# Side-chain variation in a minibinder against a bacterial cupin domain protein

The binder covered a surface made up of a glycine-rich loop, a short helix and several strands of its target, a bacterial cupin domain-containing protein. All structures and outcomes below were computed from modelled interfaces, and none was measured.

Target sequence: MESQPLPSQQRFVVCHLKEADFKTGGLRGYSAYRDLGVADATGGMAEAHVIRMIAPFRPELSVRHHHILQFQMVYCLKGWFETEFEGVGRHRLVAGSSWVQPPGIRHTVVGWSDDCELLEIHMPTQIETVSDE

Starting binder, 91 residues: NSIDEAYKELEEIIKKKKLPSYNVRIYASEKEKIKKILDSLGIKYKVKGKALVIKASKKDLLKLVEKLKKSELDAFLEIFDGSKSKNRPRV

The predicted pose of the binder on its target:
């Protein structure tokens, strides 16, 4: 298997916390995302953002789905976040905990704390999310 | 009023978008009330899992948001285009 070449140029970026950088994407949502500049800096190789839960968990938000991607990691920065993964069961991240979500694994978020914040990293920058409901 | 603020922000973003139509998923605990509003506006919908799924013009979407705001219904709305989401991806 041939290794993939790195993009010819990546650039240095620093991202300091600014509360105004949390964006909901313009719809009535339950989370806000703070871009960390990784997508632009890597030319589409990776994405990273902080996800803040801005509404309490409610059962109607629990949608079974999977992703088409190469890599995904979730790291809990604050509070807790709980997901049920097909074949591996229900798991809860607390502050300082992380998991890797293998490509294509079906899963359903089943809860989060009111103060939940997550770092999510995935590869590549552009991915596809597919509902399994 | 956090519900009013959320819908006000949504209205502003919908006004700025330039798509001829929008595919929207609607999540709410009071789904039957949402269905009645959609019917009153002539917006057809499908039930897919926990979501009501519609295809709506900008004008109809703004009318829907106005009615949701006036009715104080707590709903979450996600715009999508099938292969590439215009909304936040799910974790």
């Amino acid at each position: 298997m041939e290794s993939q070449p790195l993009p010819s140029q990546q650039r240095f970026v620093v991202c300091h916390l600014k509360e105004a950088d949390f964006k909901t994407g313009g719809l009535r949502g339950y989370s806000a995302y703070r871009d960390l500049g990784v997508a632009d800096a890597t030319g589409g190789m990776a994405e990273a953002h902080v996800i803040r839960m801005i509404a309490p968990f409610r059962p109607e938000l629990s949608v079974r789905h999977h992703h088409i991607l190469q890599f995904q990691m979730v790291y809990c920065l604050k509070g807790w976040f709980e997901t049920e993964f097909e074949g591996v069961g229900r798991h809860r991240l607390v502050a300082g905990s992380s998991w890797v979500q293998p490509p294509g694994i079906r899963h359903t978020v089943v809860g989060w704390s009111d103060d939940c914040e997550l770092l999510e990293i995935h590869m590549p920058t552009q991915i596809e999310t597919v509902s399994d409901e | 009023n956090s519900i009013d603020e959320a819908y006000k922000e949504l209205e502003e973003i919908i006004k700025k978008k330039k798509l001829p139509s929008y595919n929207v998923r609607i999540y709410a605990s009071e789904k039957e009330k949402i269905k009645k509003i959609l019917d009153s506006l002539g917006i057809k919908y499908k039930v897919k899992g926990k979501a009501l799924v519609i295809k709506a013009s900008k004008k109809d979407l703004l009318k829907l948001v106005e009615k949701l705001k006036k009715s104080e219904l707590d709903a979450f709305l996600e715009i999508f285009d099938g292969s590439k989401s215009k909304n936040r991806p799910r974790v």

Initially, the binder's first helix and fourth strand lay against target loop residues Leu27 and Arg28, while its tail reached target His67 and His107. Each variant was made from, and compared with, the best design so far, termed the template. Mutations were carried forward only where stated.

## 1. Positions 3 and 77

Mutating binder isoleucine 3 to methionine and leucine 77 to glycine gave a variant that ranked worse. Ile3 had only grazed target Arg28, whereas Leu77 had paired with its backbone. No reliable binding mode emerged. Glycine may have loosened the fourth strand, but the mutations were not separated.

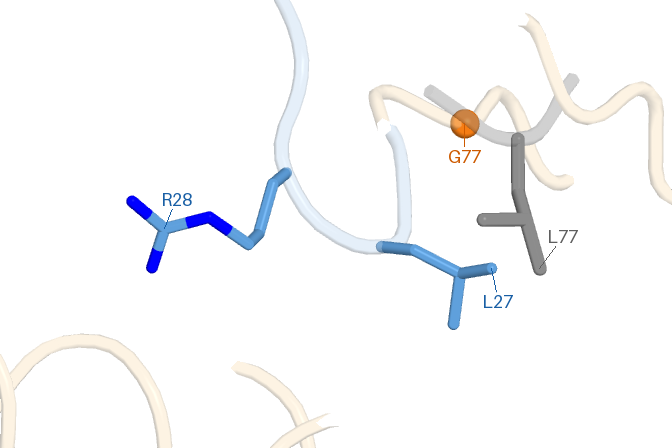
Binder leucine 77 to glycine beside target Leu27 and Arg28, with the old side chain gray, the new residue orange and the target blue. Each close-up shows one of several predicted models, with close polar atoms joined by dashes; some don't hold up in repeat predictions, and the text doesn't count them.

## 2. Positions 76 and 77

With phenylalanine 76 changed to tyrosine and leucine 77 to aspartate, the binder ranked worse. Phe76 had nestled among target Arg28, Gly29, Tyr30, Ala55, Arg58 and Leu61. The variant could not be placed confidently, perhaps because both mutations added polarity to a hydrophobic stretch of strand.

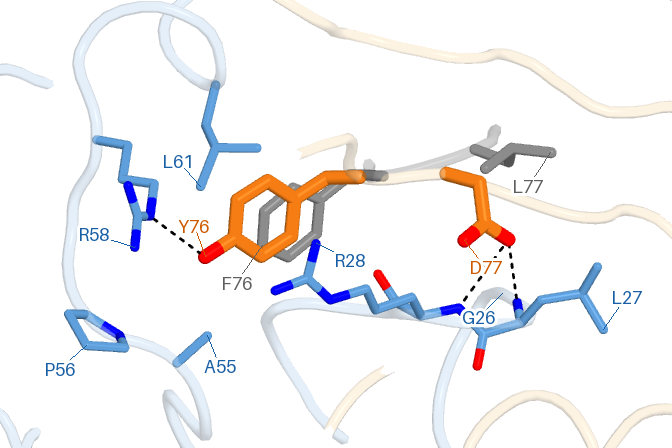
Binder phenylalanine 76 to tyrosine and leucine 77 to aspartate, near target Leu27, Arg28, Ala55, Arg58 and Leu61.

## 3. Position 78

Binder glutamate 78 to aspartate ranked worse than the template. This fourth-strand residue had only brushed target Leu27, yet shortening it left the binder's placement uncertain. So marginal a contact did not explain the result.

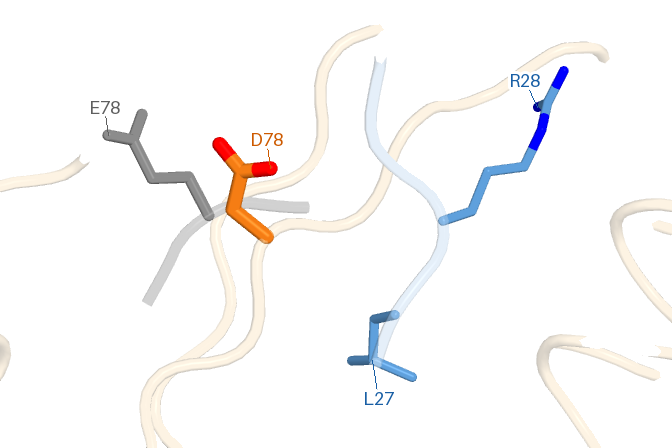
Binder glutamate 78 to aspartate, with target Leu27 and Arg28.

## 4. Position 28

Changing binder alanine 28 to serine left the rank about the same. Both side chains scarcely reached target Glu60 from their loop, so the added hydroxyl apparently found no useful partner.

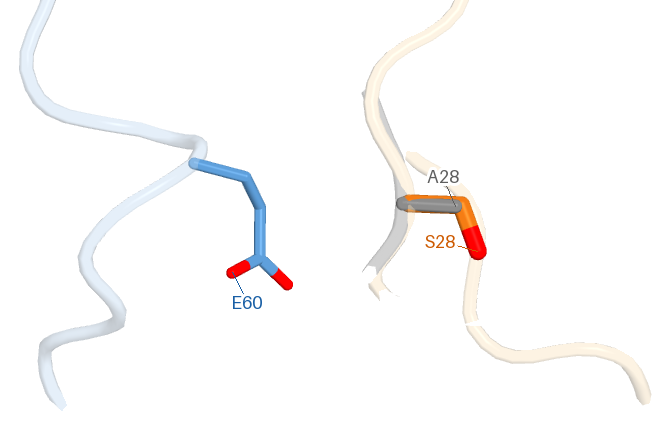
Binder alanine 28 to serine, beside target Glu60.

## 5. Positions 13 and 29

The variant combining binder isoleucine 13 to glutamate with serine 29 to lysine ranked better. Position 13, in the first helix, stayed at the fringe of target Gly26, and position 29 kept its backbone hydrogen bond to target Glu60. Binder Asp74 gained a backbone hydrogen bond to target Arg58, while binder Val91 lost one to target His65. These changes did not single out either mutation, and both entered the template.

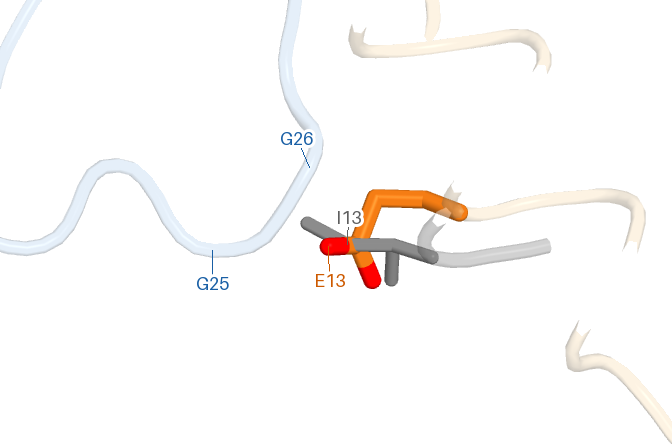
Binder isoleucine 13 to glutamate, near target Gly25 and Gly26.

## 6. Positions 76 and 77

Together, binder phenylalanine 76 to tryptophan and leucine 77 to tyrosine ranked worse. Phe76 had filled the site around target Tyr30, Ala55 and Leu61, with Leu77 skimming the glycine-rich loop. The larger rings may have crowded this region, although no dependable complex was available to show it.

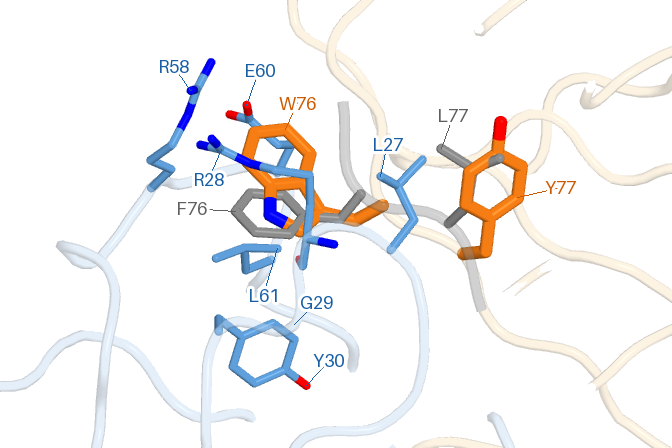
Binder phenylalanine 76 to tryptophan and leucine 77 to tyrosine, near target Leu27, Arg28, Tyr30, Arg58 and Leu61.

## 7. Positions 49 and 50

Mutation of binder glycine 49 to histidine and lysine 50 to serine produced a worse rank. Lys50 had rested on target Glu60 and hydrogen-bonded with target Ser62 and Glu133, while its loop neighbor Gly49 made little contact. Placement became unreliable, possibly because serine lacked lysine's reach or the loop needed glycine's flexibility.

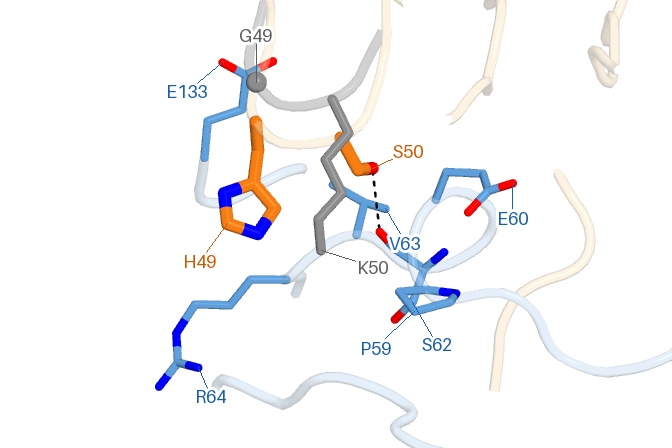
Binder lysine 50 to serine and glycine 49 to histidine, with target Glu60, Ser62 and Glu133.

## 8. Positions 11 and 78

Carrying glutamate 11 to leucine and glutamate 78 to aspartate, the binder ranked far better. Helix position 11 had no lasting target contact before or after. Position 78 exchanged packing against target Leu27 for light contact with target Arg28, Gly29 and Tyr30.

The binder shifted: its Ile79 paired backbones with target Leu27, and its Lys17 and Leu19 settled against target Leu27 and Gly26, respectively. Target Arg28 lost binder Ala6 and its salt bridge with binder Asp74, and target Val63 lost binder Tyr27. The new backbone pairing plausibly helped. Because Asp78 alone had ranked worse on the earlier template, its effect probably depended on the surrounding sequence. Both mutations were carried forward.

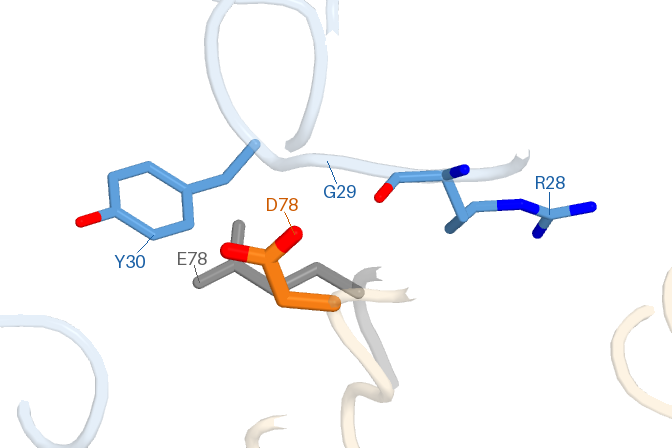
Binder glutamate 78 to aspartate near target Arg28, Gly29 and Tyr30, with the old binder laid onto the new pose.

## 9. Positions 13 and 90

Binder glutamate 13 to isoleucine, paired with arginine 90 to lysine, ranked far worse. In the shifted template, Glu13 formed a salt bridge with target Arg28, while Arg90 hydrogen-bonded to the backbone of target Leu61 and lay against target Val63 and His65. No credible complex resulted. Isoleucine could not supply the bridge, but this variant alone did not assign the loss.

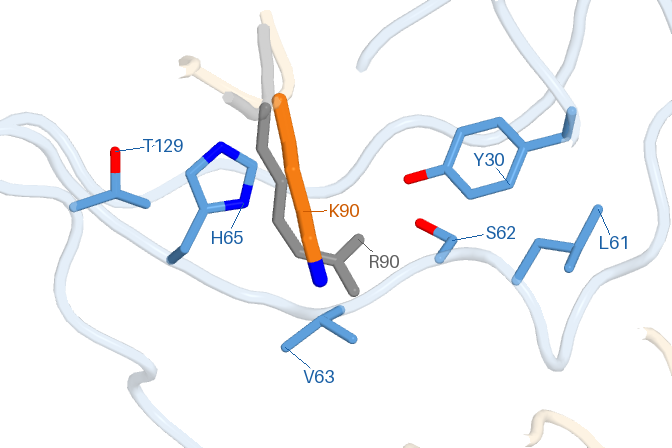
Binder arginine 90 to lysine, among target Tyr30, Leu61, Val63 and His65.

## 10. Positions 74 and 76

A variant with binder aspartate 74 changed to proline and phenylalanine 76 to arginine ranked far worse. Asp74 had formed a salt bridge with target Arg58, against which Phe76 also lay. The binding mode became uncertain. Removing an acid and adding a positive charge beside target arginines may have caused repulsion, compounding the loss of the ring.

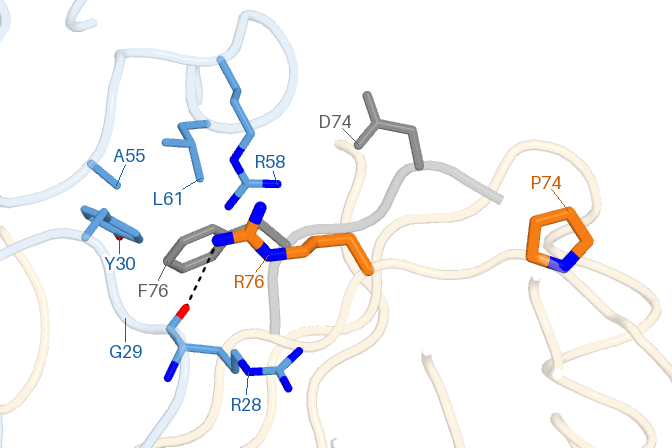
Binder phenylalanine 76 to arginine and aspartate 74 to proline, near target Arg28, Tyr30, Arg58 and Leu61.

## 11. Position 89

Binder proline 89 to alanine ranked about level with the template. This tail residue kept its backbone hydrogen bond to target Tyr33, but its packing moved from that ring to target Ile127. Binder Arg88 now leaned on target Tyr33, perhaps compensating.

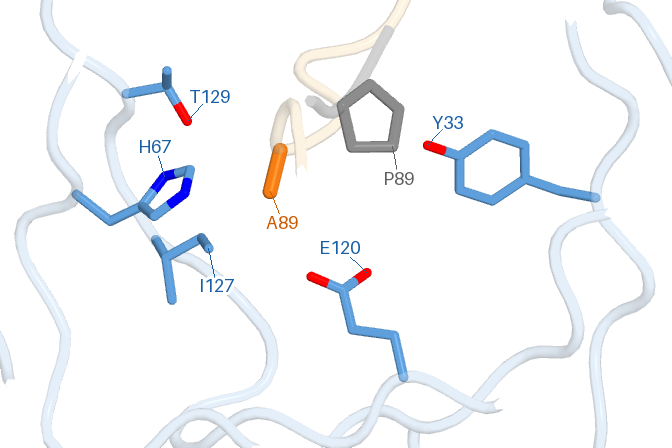
Binder proline 89 to alanine, with target Tyr33, His67 and Ile127.

## 12. Position 90

On its own, binder arginine 90 to lysine left the rank essentially unchanged. Lysine stayed against target His65 but gave up the contacts with target Leu61 and Val63. Those therefore seemed dispensable, pointing to the loss of binder Glu13 as the likelier cause in variant 9.

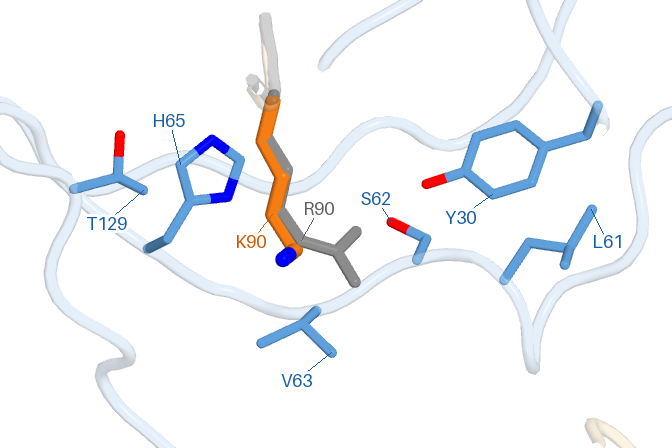
Binder arginine 90 to lysine, beside target Leu61, Val63 and His65.

## 13. Positions 50 and 78

The binder ranked worse after mutation of lysine 50 to glutamate and aspartate 78 to leucine. Lys50 had engaged target Pro59, Glu60, Ser62 and Val63 and formed a salt bridge with target Glu133. Glu50 held no stable contact, consistent with repulsion between acids. The binder moved, bringing its Leu78 against target Gly29, Tyr30 and Leu61, but breaking the bridge from its Asp74 to target Arg58. The added packing apparently did not offset these losses.

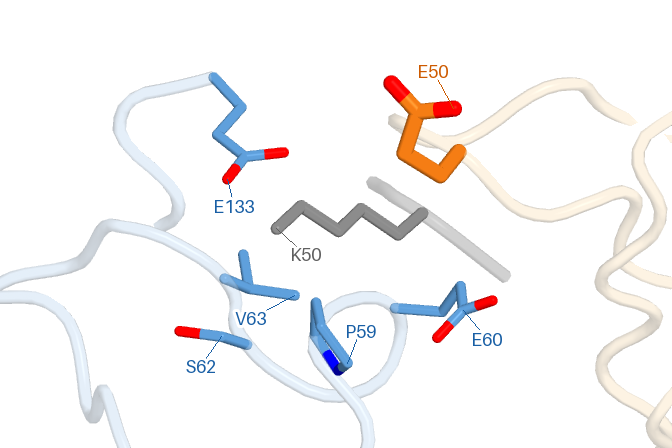
Binder lysine 50 to glutamate, near target Glu60, Ser62 and Glu133.

## 14. Position 84

The rank hardly moved when binder lysine 84 was mutated to glutamate. Lysine had only grazed target Gly25, and glutamate made no persistent contact, suggesting that charge mattered little at this loop position.

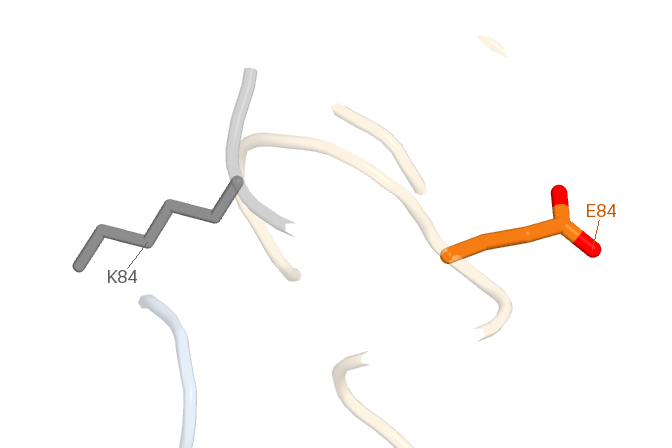
Binder lysine 84 to glutamate, with the old binder laid onto the new pose and no target residue close enough to draw.

## 15. Positions 28 and 50

Binder alanine 28 to asparagine and lysine 50 to asparagine together ranked far worse. Ala28 had scarcely met target Glu60, whereas Lys50 had linked the target's short helix to target Glu133. No trustworthy placement was obtained. Losing the lysine was the likelier cause, although it was never mutated alone.

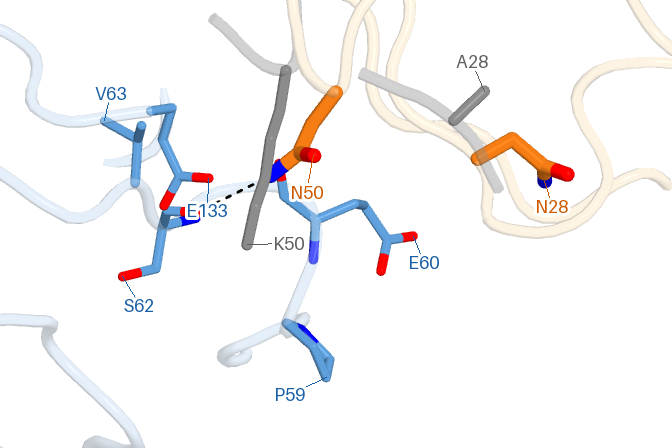
Binder lysine 50 to asparagine and alanine 28 to asparagine, with target Glu60, Ser62 and Glu133.

## 16. Position 76

As a single mutation, binder phenylalanine 76 to tyrosine ranked far worse. The ring had been surrounded by target residues including Tyr30, Ala55, Arg58 and Leu61, and one hydroxyl sufficed to leave the complex in doubt. The site probably lacked room or a polar partner for it, consistent with the other replacements here.

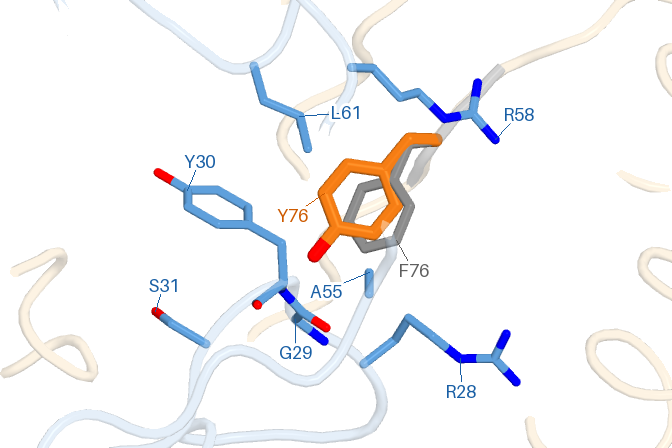
Binder phenylalanine 76 to tyrosine among target Tyr30, Ala55, Arg58 and Leu61, with the variant laid onto the template's pose.

## 17. Position 74

Changing binder aspartate 74 to tyrosine gave a worse rank. Hydrogen bonding and packing replaced this loop residue's salt bridge with target Arg58. Binder Phe76 lost contact with that arginine, and binder Arg90 lost its bond to target Leu61. A compact acid appeared to suit the site better than a neutral ring.

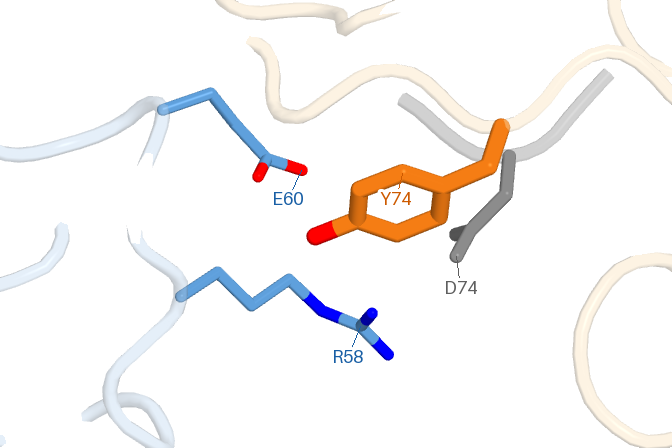
Binder aspartate 74 to tyrosine, beside target Arg58 and Glu60.

## 18. Position 17

With lysine 17 mutated to methionine, the binder ranked better. Both side chains reached from a loop onto target Leu27, but uncharged methionine presumably matched that hydrophobic partner more closely. Binder Phe80 gained packing against target Gly25 and Gly26, as did binder Arg88 against target Tyr30. Binder Leu19 left target Gly26, and binder Asp81 lost its backbone pairing with target Gly25. The mutation was retained.

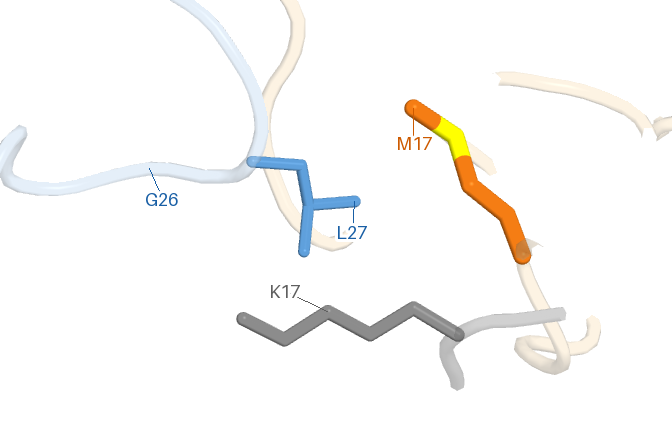
Binder lysine 17 to methionine, near target Gly26 and Leu27.

## Final design and interface preferences

Variant 18 was the best overall, ranking far better than the start with a confidently predicted interface. It carried glutamate 11 to leucine, isoleucine 13 to glutamate, lysine 17 to methionine, serine 29 to lysine and glutamate 78 to aspartate.

Final binder: NSIDEAYKELLEEIKKMKLPSYNVRIYAKEKEKIKKILDSLGIKYKVKGKALVIKASKKDLLKLVEKLKKSELDAFLDIFDGSKSKNRPRV

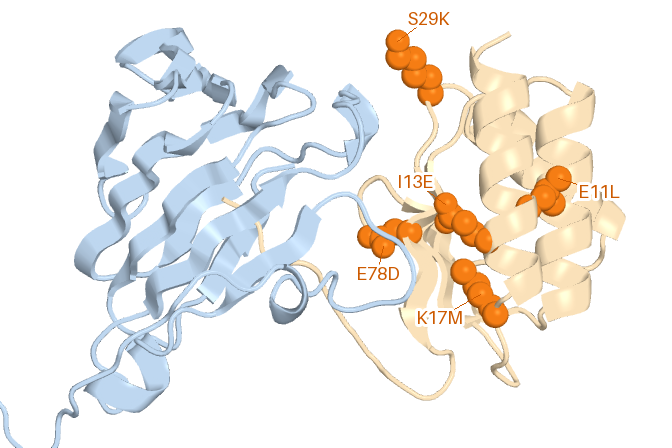
The final complex, with the target pale blue, the binder pale orange and side chains that differ from the start as orange spheres.

The predictions favored phenylalanine at binder position 76, among target Tyr30, Ala55 and Leu61, and a nonpolar side chain at binder position 17 against target Leu27, alongside backbone pairing through binder Ile79. They also favored complementary charges: binder Asp74 opposite target Arg58 and, as inferred from paired mutations, binder Glu13 opposite target Arg28 and binder Lys50 near target Glu60 and Glu133. Binder Leu11 and Asp78 were supported only as a pair.

Binder positions 28, 84, 89 and 90 tolerated the single mutations tried. The changes to avoid, by these predictions, were larger or more polar residues at binder position 76, loss of charge at 13, 50 or 74 and, less certainly, replacement of binder Leu77.